The starting design was a 66-residue minibinder that lay against a histidine phosphatase family protein from Vibrio, pairing two of its strands with those of the target and resting helices alongside them. All structures and outcomes described here were predicted computationally, and none was measured.

Target sequence, possibly a single domain: MEIIFVRHGVPDFSLADERCMTQLEKDYAPLDRAYLSELHQKLTNAVFDDAQAIICSPYTRALQTAEILNRRHGFELFVEHDLREWRGGGGGGGVFFV

Starting binder: QKNIFELAASILKKLPPFDKDAKIIFIGDEIVKKFKKELKSKNAEEVLKEYKIEFKPIELIDLNEQ

Predicted starting complex, target first:
Amino acid sequence: MEIIFVRHGVPDFSLADERCMTQLEKDYAPLDRAYLSELHQKLTNAVFDDAQAIICSPYTRALQTAEILNRRHGFELFVEHDLREWRGGGGGGGVFFV
Amino acid sequence: QKNIFELAASILKKLPPFDKDAKIIFIGDEIVKKFKKELKSKNAEEVLKEYKIEFKPIELIDLNEQ
């Protein structure tokens, strides 16, 4: 079995320029439009060819990355909430889901 | 706590079985970047031995890099 770990594309965290974004706003923040063309080009890499599945975190930025990747493929997509539990790694921020 | 490789293995056990030679793409958050740093600072074979990882090859791709 071959595993490819991918970090999502560039997110747009500027949605609340006059205040700090909440964690919920960051979780749902989309990919930055300014970097979409570059992201699309990076996702044409042959390393992504002939996969059996995509396993994706539930964050908008990851789901959008998966959608863009799958425009030229058709891999089965699984959304896994457990991919969130490694966020930050800093001593129990948020609820740990077992 | 599970490292990213142990997490991947646990997720694969929860899902319908994949082919033994399957290619699987994980799209995650910041923790992939953390493990990328660990792999750069340690020999990759050393990391695989330390965590008893059974799947190969493994690639880390950061689409957020400029």
């Amino acid at each position: 079995m071959e595993i490819i770990f991918v970090r999502h594309g560039v997110p747009d965290f500027s949605l609340a320029d006059e205040r700090c974004m909440t964690q919920l706003e960051k979780d749902y923040a989309p990919l930055d439009r300014a970097y979409l063309s570059e992201l699309h080009q990076k996702l044409t890499n042959a390393v992504f060819d002939d996969a059996q599945a995509i396993i994706c975190s539930p964050y908008t930025r990851a789901l959008q990355t998966a959608e863009i990747l799958n425009r030229r493929h058709g891999f089965e997509l699984f959304v896994e909430h457990d991919l969130r539990e490694w966020r930050g790694g800093g001593g129990g921020g948020g609820v740990f889901f077992v | 706590q599970k490292n990213i490789f142990e997490l991947a293995a646990s997720i694969l056990k929860k899902l319908p079985p994949f082919d033994k030679d399957a290619k699987i793409i994980f799209i995650g958050d910041e923790i992939v970047k953390k493990f990328k740093k660990e792999l750069k600072s340690k020999n990759a074979e050393e990391v695989l031995k330390e965590y008893k990882i059974e799947f190969k090859p493994i690639e880390l791709i950061d689409l957020n890099e400029q």

The binder's first strand (K23 to G28) ran between target segments E2 to V6 and Q52 to S57, and its second (E59 to D62) followed target I3 to R7. Below, residues belong to the binder unless marked as the target's. Each variant was built on and compared with the parent sequence, the best design up to that point.

The first variant combined L12→I, at a first-helix contact with target M1, and E59→V, where the glutamate lay against target I4 and V47. Predicted affinity was essentially unchanged, and neither substitution was kept. I12 still met target M1, while V59 lost target V47 but preserved the strand pairing, which may have mattered more.

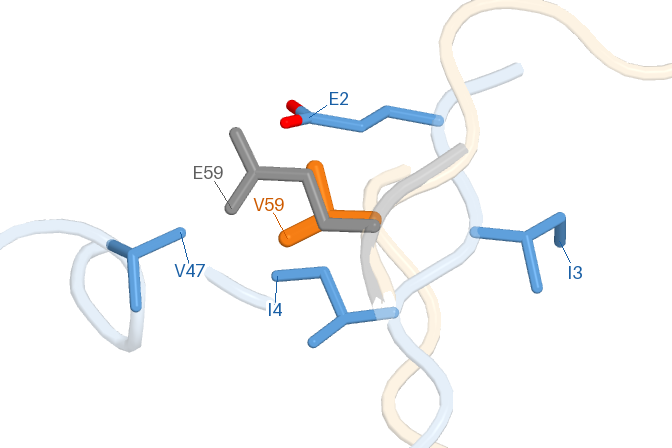
E59→V beside target I4 and V47, with the old side chain gray, the new one orange and target residues blue, as in all close-ups. Throughout, dashed lines are the polar contacts of just the one model drawn; only those that persist from model to model count as bonds in the text.

I24→L and I25→L altered the first strand, where I24 touched target M1, I3 and I55, and I25 faced a pocket including target F48, I54 and L69. The variant matched the parent sequence in silico and was set aside. L24 traded target I3 for target A53, and L25 lost target L69. Both kept their backbone hydrogen bonds, suggesting some tolerance for differently branched aliphatic side chains.

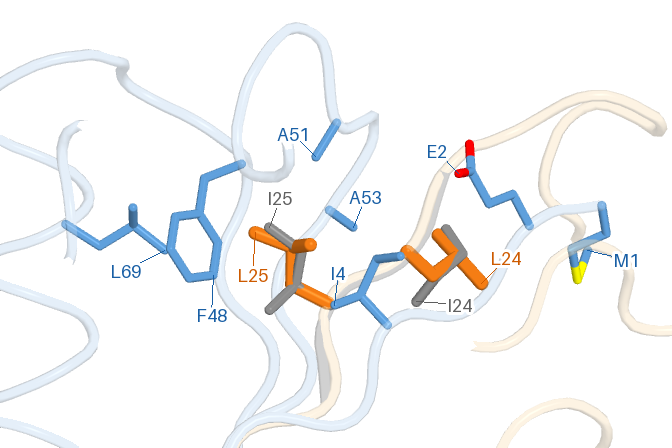
I24→L and I25→L among target M1, I4, F48, A53 and L69.

Next, D19→F replaced a loop residue bonded through its backbone to target Q52, and F26→V shortened a strand residue contacting target I3, F5, I55 and L83. With predicted affinity about level, the parent sequence stood. F19 moved onto target A53 and F78, and V26 retained the same partners, so an aromatic ring appeared dispensable at position 26.

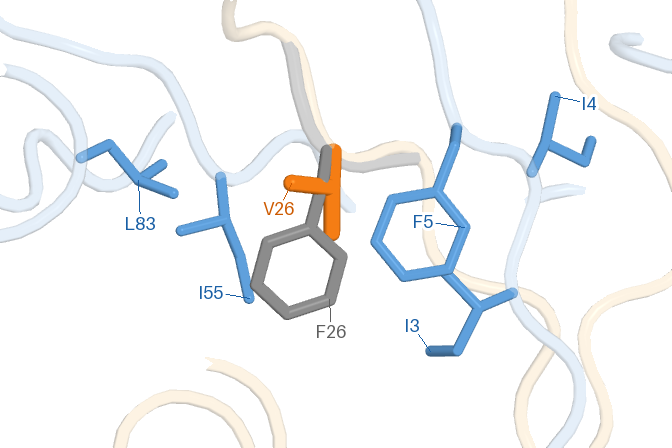
F26→V with target I3, F5, I55 and L83.

P16→L, D21→A and I61→L were made together. Loop residue P16 rested on target F78, D21 grazed target M1, and strand residue I61 contacted target I4 and F48. Predicted affinity decreased, and the variant was dropped. L16 made no stable contact, and L61 shifted from target I4 to target V6. Losing the proline's packing and rigidity could have been responsible, as could the altered strand packing.

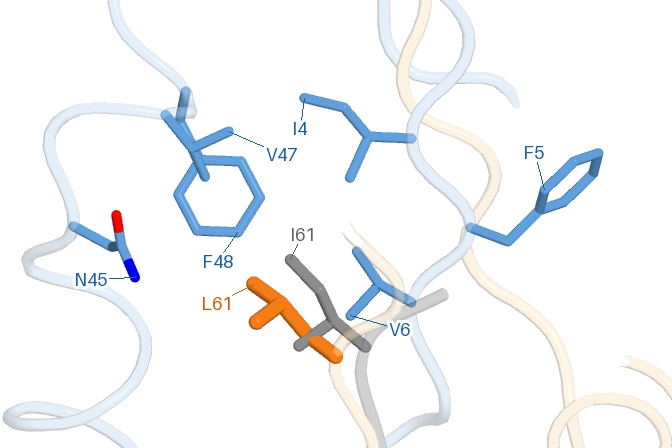
I61→L near target I4, V6 and F48.

The next variant carried F35→Y, E54→D and N64→Q. Of the original residues, only N64, in the C-terminal loop, consistently touched the target, at its R7 and V10. This variant outperformed the parent sequence in silico and replaced it. Q64 hydrogen-bonded to target R7 and H8 and to the backbone of target H8 and G9, while Y35 and D54 made no lasting contact. Glutamine's longer reach was a plausible cause, although it was not tested alone.

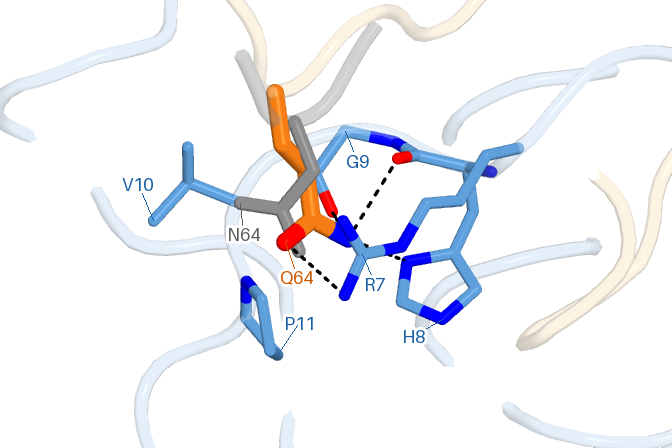
N64→Q alongside target R7, H8, G9 and V10.

D21→P, F55→W and I61→R changed a glancing contact with target M1, a loop contact with target I3 and the strand's packing against target I4 and F48, respectively. The combination underperformed in silico and was discarded. W55 additionally reached target F5, but the new arginine lost both the packing and the backbone bonds to target F5 and R7. A charge probably suited this hydrophobic site poorly, though the proline may also have disturbed its loop.

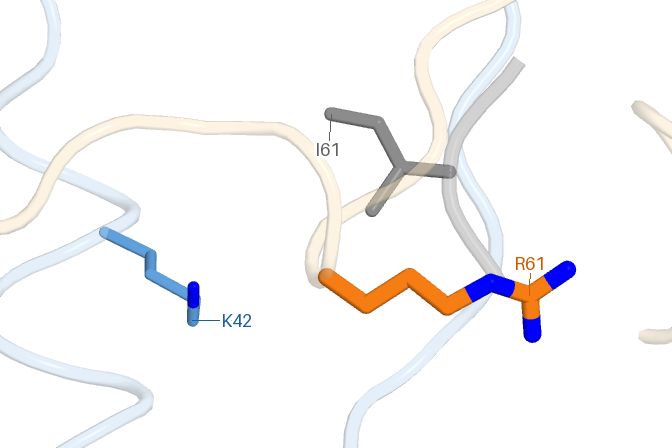
I61→R near target K42, with the old binder superimposed on the new pose.

K20→V, D29→S and L60→M followed. K20 made a backbone bond to target M1, second-helix residue D29 touched target H8 and formed a salt bridge with target R61, and L60 skimmed target F5. No clear change in predicted affinity resulted, and none was retained. V20 kept the backbone bond, S29 lost the salt bridge, and M60 settled against target F5; these effects may have been small or offsetting.

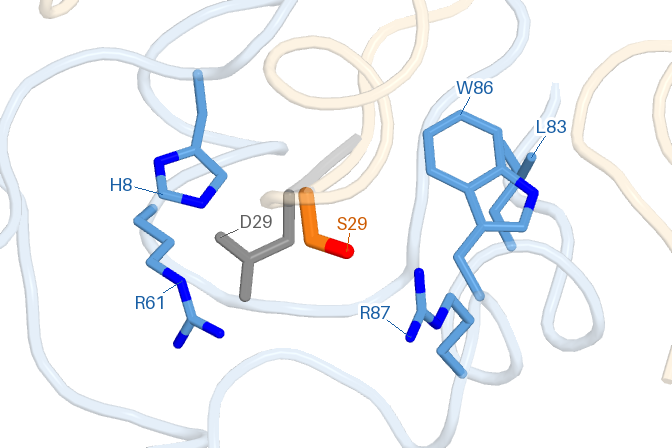
D29→S with target H8 and R61.

K14→E reversed a first-helix charge that paired with target E80 and D82, while K20→L revisited the loop position bonded to target M1. The variant performed like the parent sequence in silico and was not adopted. L20 preserved the backbone bond, and E14 now faced like charges, suggesting that those salt bridges contributed little overall.

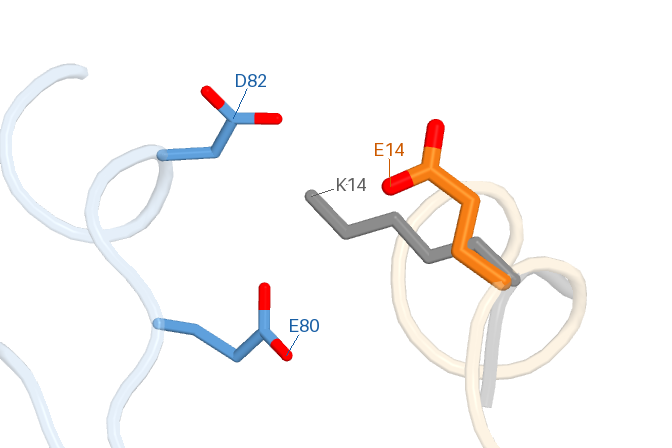
K14→E opposite target E80 and D82.

G28→S added a side chain at the end of the first strand, where glycine bonded to the backbone of target V6 and H8. It came with K34→Q, at a helical position lacking stable contacts. Predicted affinity held steady, so the parent sequence remained. S28 gained packing against target L83 but lost the bond to target H8, possibly an even exchange.

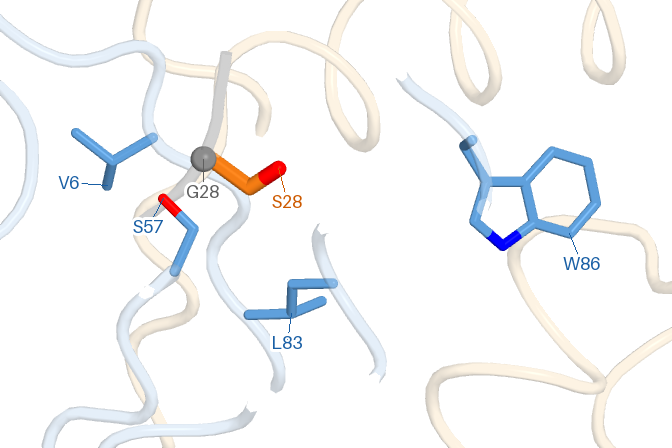
G28→S near target V6 and L83.

In E30→G with E59→K, the first glutamate only brushed target R7 and W86, and the second paired with the backbone of target I3 and F5. The result was neutral in silico, and both substitutions were left behind. K59 kept the pairing and added a salt bridge to target E2. Any benefit may have been cancelled by glycine, which tends to destabilize helices.

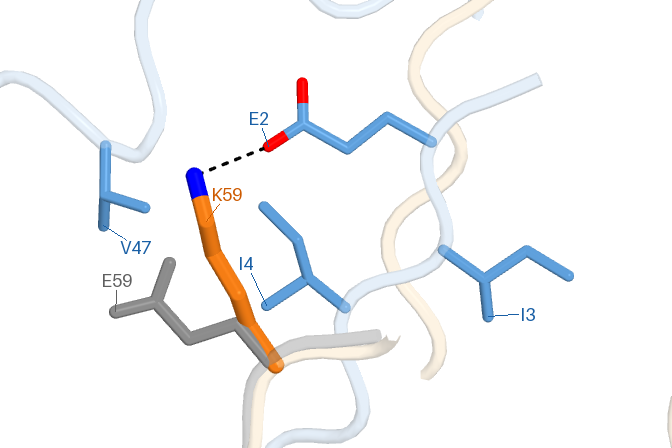
E59→K beside target E2, I3 and I4.

I31→L modified a second-helix residue lying against target F5 and W86, and L60→E placed a charge at a marginal contact with target F5. Predicted affinity hardly moved, and the parent sequence was kept. L31 contacted target F5 and L83, while E60 stayed peripheral, which probably explained why its charge was tolerated.

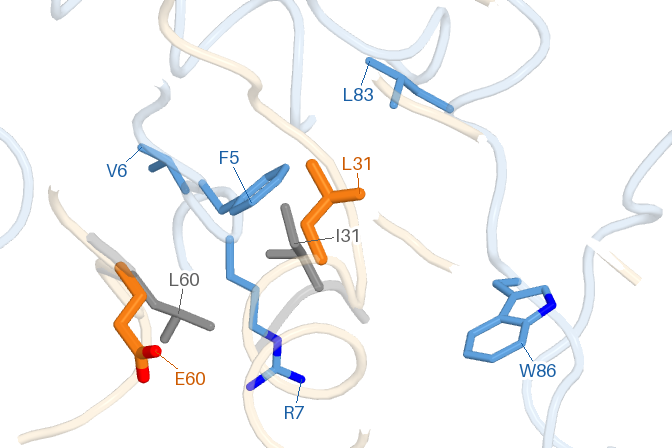
I31→L and L60→E around target F5, L83 and W86.

I27→L was paired with A44→P. Strand residue I27 sat among target H8, I54, C56, A62, T65 and A66, whereas A44, in the third helix, had no stable target contact. Predicted affinity increased, and both substitutions entered the parent sequence. L27 kept its strand pairing and, like I61, newly touched target V6. Leucine may have fitted the pocket better, but an indirect effect of P44 on the fold could not be excluded.

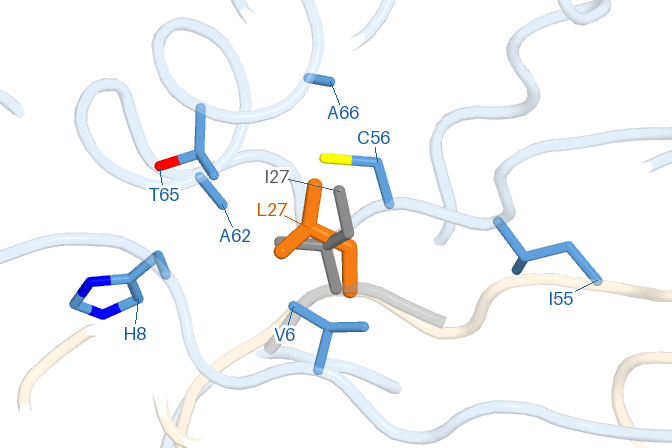
I27→L among target V6, H8, C56, T65 and A66.

Two loop leucines were then exchanged, through L15→R and L63→G. L15 contacted target I55 and F78, and L63 bridged target V6 to H8 and the helical target residues L39, K42 and L43. The variant underperformed in silico and was rejected. R15 lost target I55, and G63 retained only a backbone bond to target R7. Lost hydrophobic packing at either site was a likely cause.

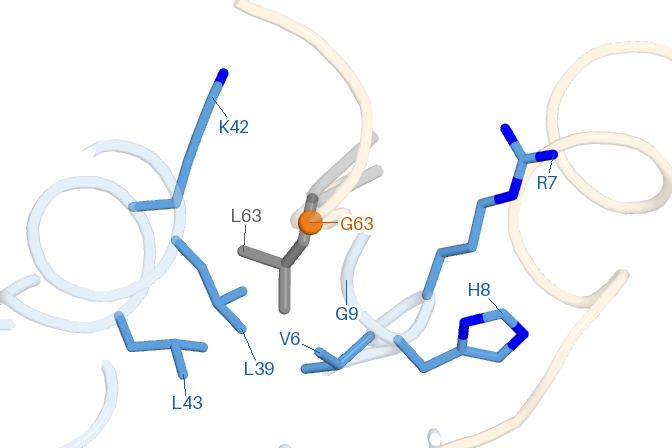
L63→G with target V6, L39, K42 and L43.

G28→S and D29→S were next combined. In the parent sequence, G28 bonded to target V6 and H8, while D29 now formed a salt bridge with target R7 and lay close to the acidic target E85. The pair increased predicted affinity and was carried forward. S28 touched target L83 and hydrogen-bonded to its backbone, and S29 hydrogen-bonded to target R7, perhaps also relieving repulsion. Each had appeared in a neutral variant, so the gain may have depended on their pairing or on the surrounding sequence.

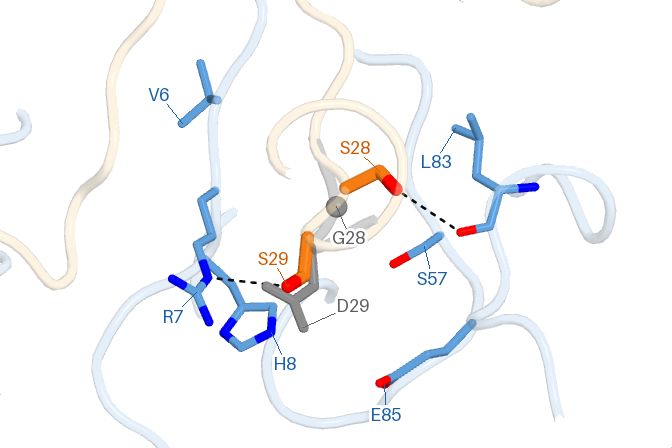
G28→S and D29→S near target R7, L83 and E85.

K37→E changed a second-helix residue with no lasting target contact, and K56→S a loop residue bonded to the backbone of target M1 and I3. A decrease in predicted affinity left the parent sequence in place. S56 kept only the bond to target M1, and contacts along P57 to E59 rearranged. Shifted backbone pairing may have contributed, but the contacts revealed no role for E37.

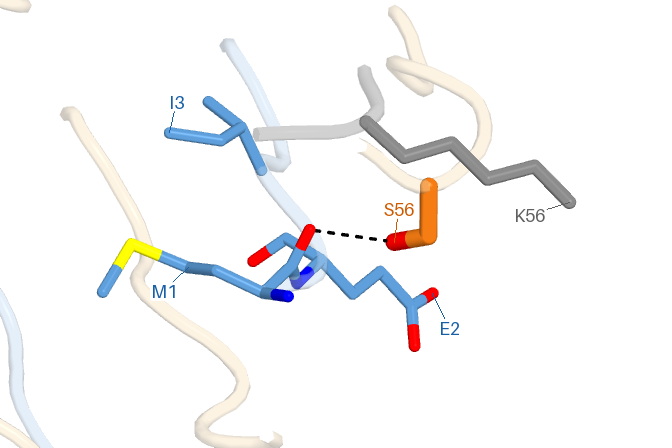
K56→S alongside target M1, E2 and I3.

K20→D, at the backbone contact with target M1, accompanied E59→H, where the glutamate rested on target I4 and V47. This variant underperformed in silico and was not retained. D20 kept its bond and H59 gained one to target E2, while K56 lost its bond to target I3. These mixed changes offered no clear explanation.

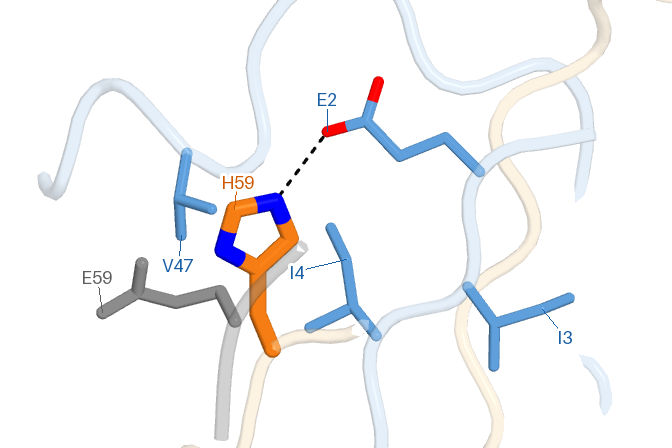
E59→H beside target E2, I4 and V47.

I58→A trimmed a loop residue that touched target E2 and I4 and bonded to target I3, and L63→G again removed the side chain facing target L39, K42 and L43. Predicted affinity decreased sharply, and neither was kept. A58 shifted onto target I3 and F5 without its backbone bond, and G63 again lost all packing. Loosening both ends of the second strand plausibly accounted for the size of the loss.

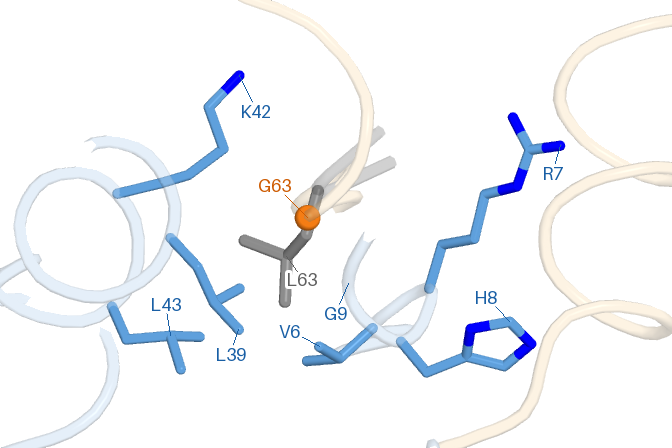
L63→G opposite target R7, L39, K42 and L43.

The best design overall carried I27→L, G28→S, D29→S, F35→Y, A44→P, E54→D and N64→Q. It outperformed the starting design in silico by a wide margin, and its interface was modelled with confidence.

Final binder: QKNIFELAASILKKLPPFDKDAKIIFLSSEIVKKYKKELKSKNPEEVLKEYKIDFKPIELIDLQEQ

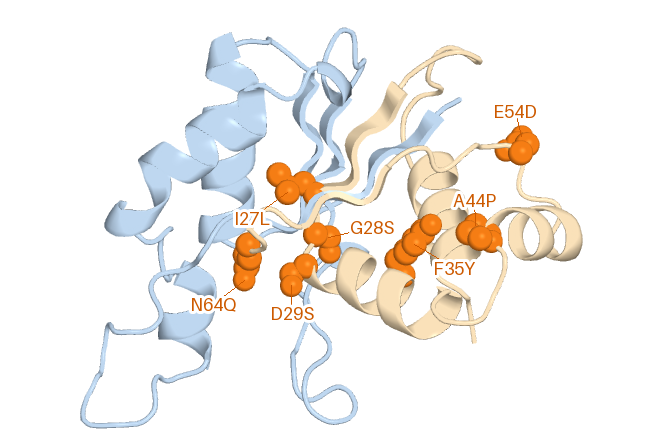
The final complex, with the target pale blue, the binder pale orange and side chains that differ from the start as orange spheres.

Overall, the predictions favored a binder that paired its backbone along both sides of the target's N-terminal strand and covered the adjoining hydrophobic surfaces. Nonpolar side chains at positions 24 to 27 formed the center of the interface, with some latitude in shape and with leucine at 27 in the best design. Along the second strand, they favored I58 against target E2 and I4, I61 against target I4 and F48, and L63 against the helix bearing target L39 and L43. At the edges, they favored neutral hydrogen-bonding groups: serines at 28 and 29 for target L83 and R7, and glutamine at 64 for target H8 and G9.

The predictions argued against stripping the side chains at 58 and 63, placing arginine at hydrophobic positions 15 or 61, and disturbing the pairing around 56. Salt bridges from positions 14 and 59 showed no evident advantage. Because every variant combined substitutions, these preferences for individual positions remained inferences.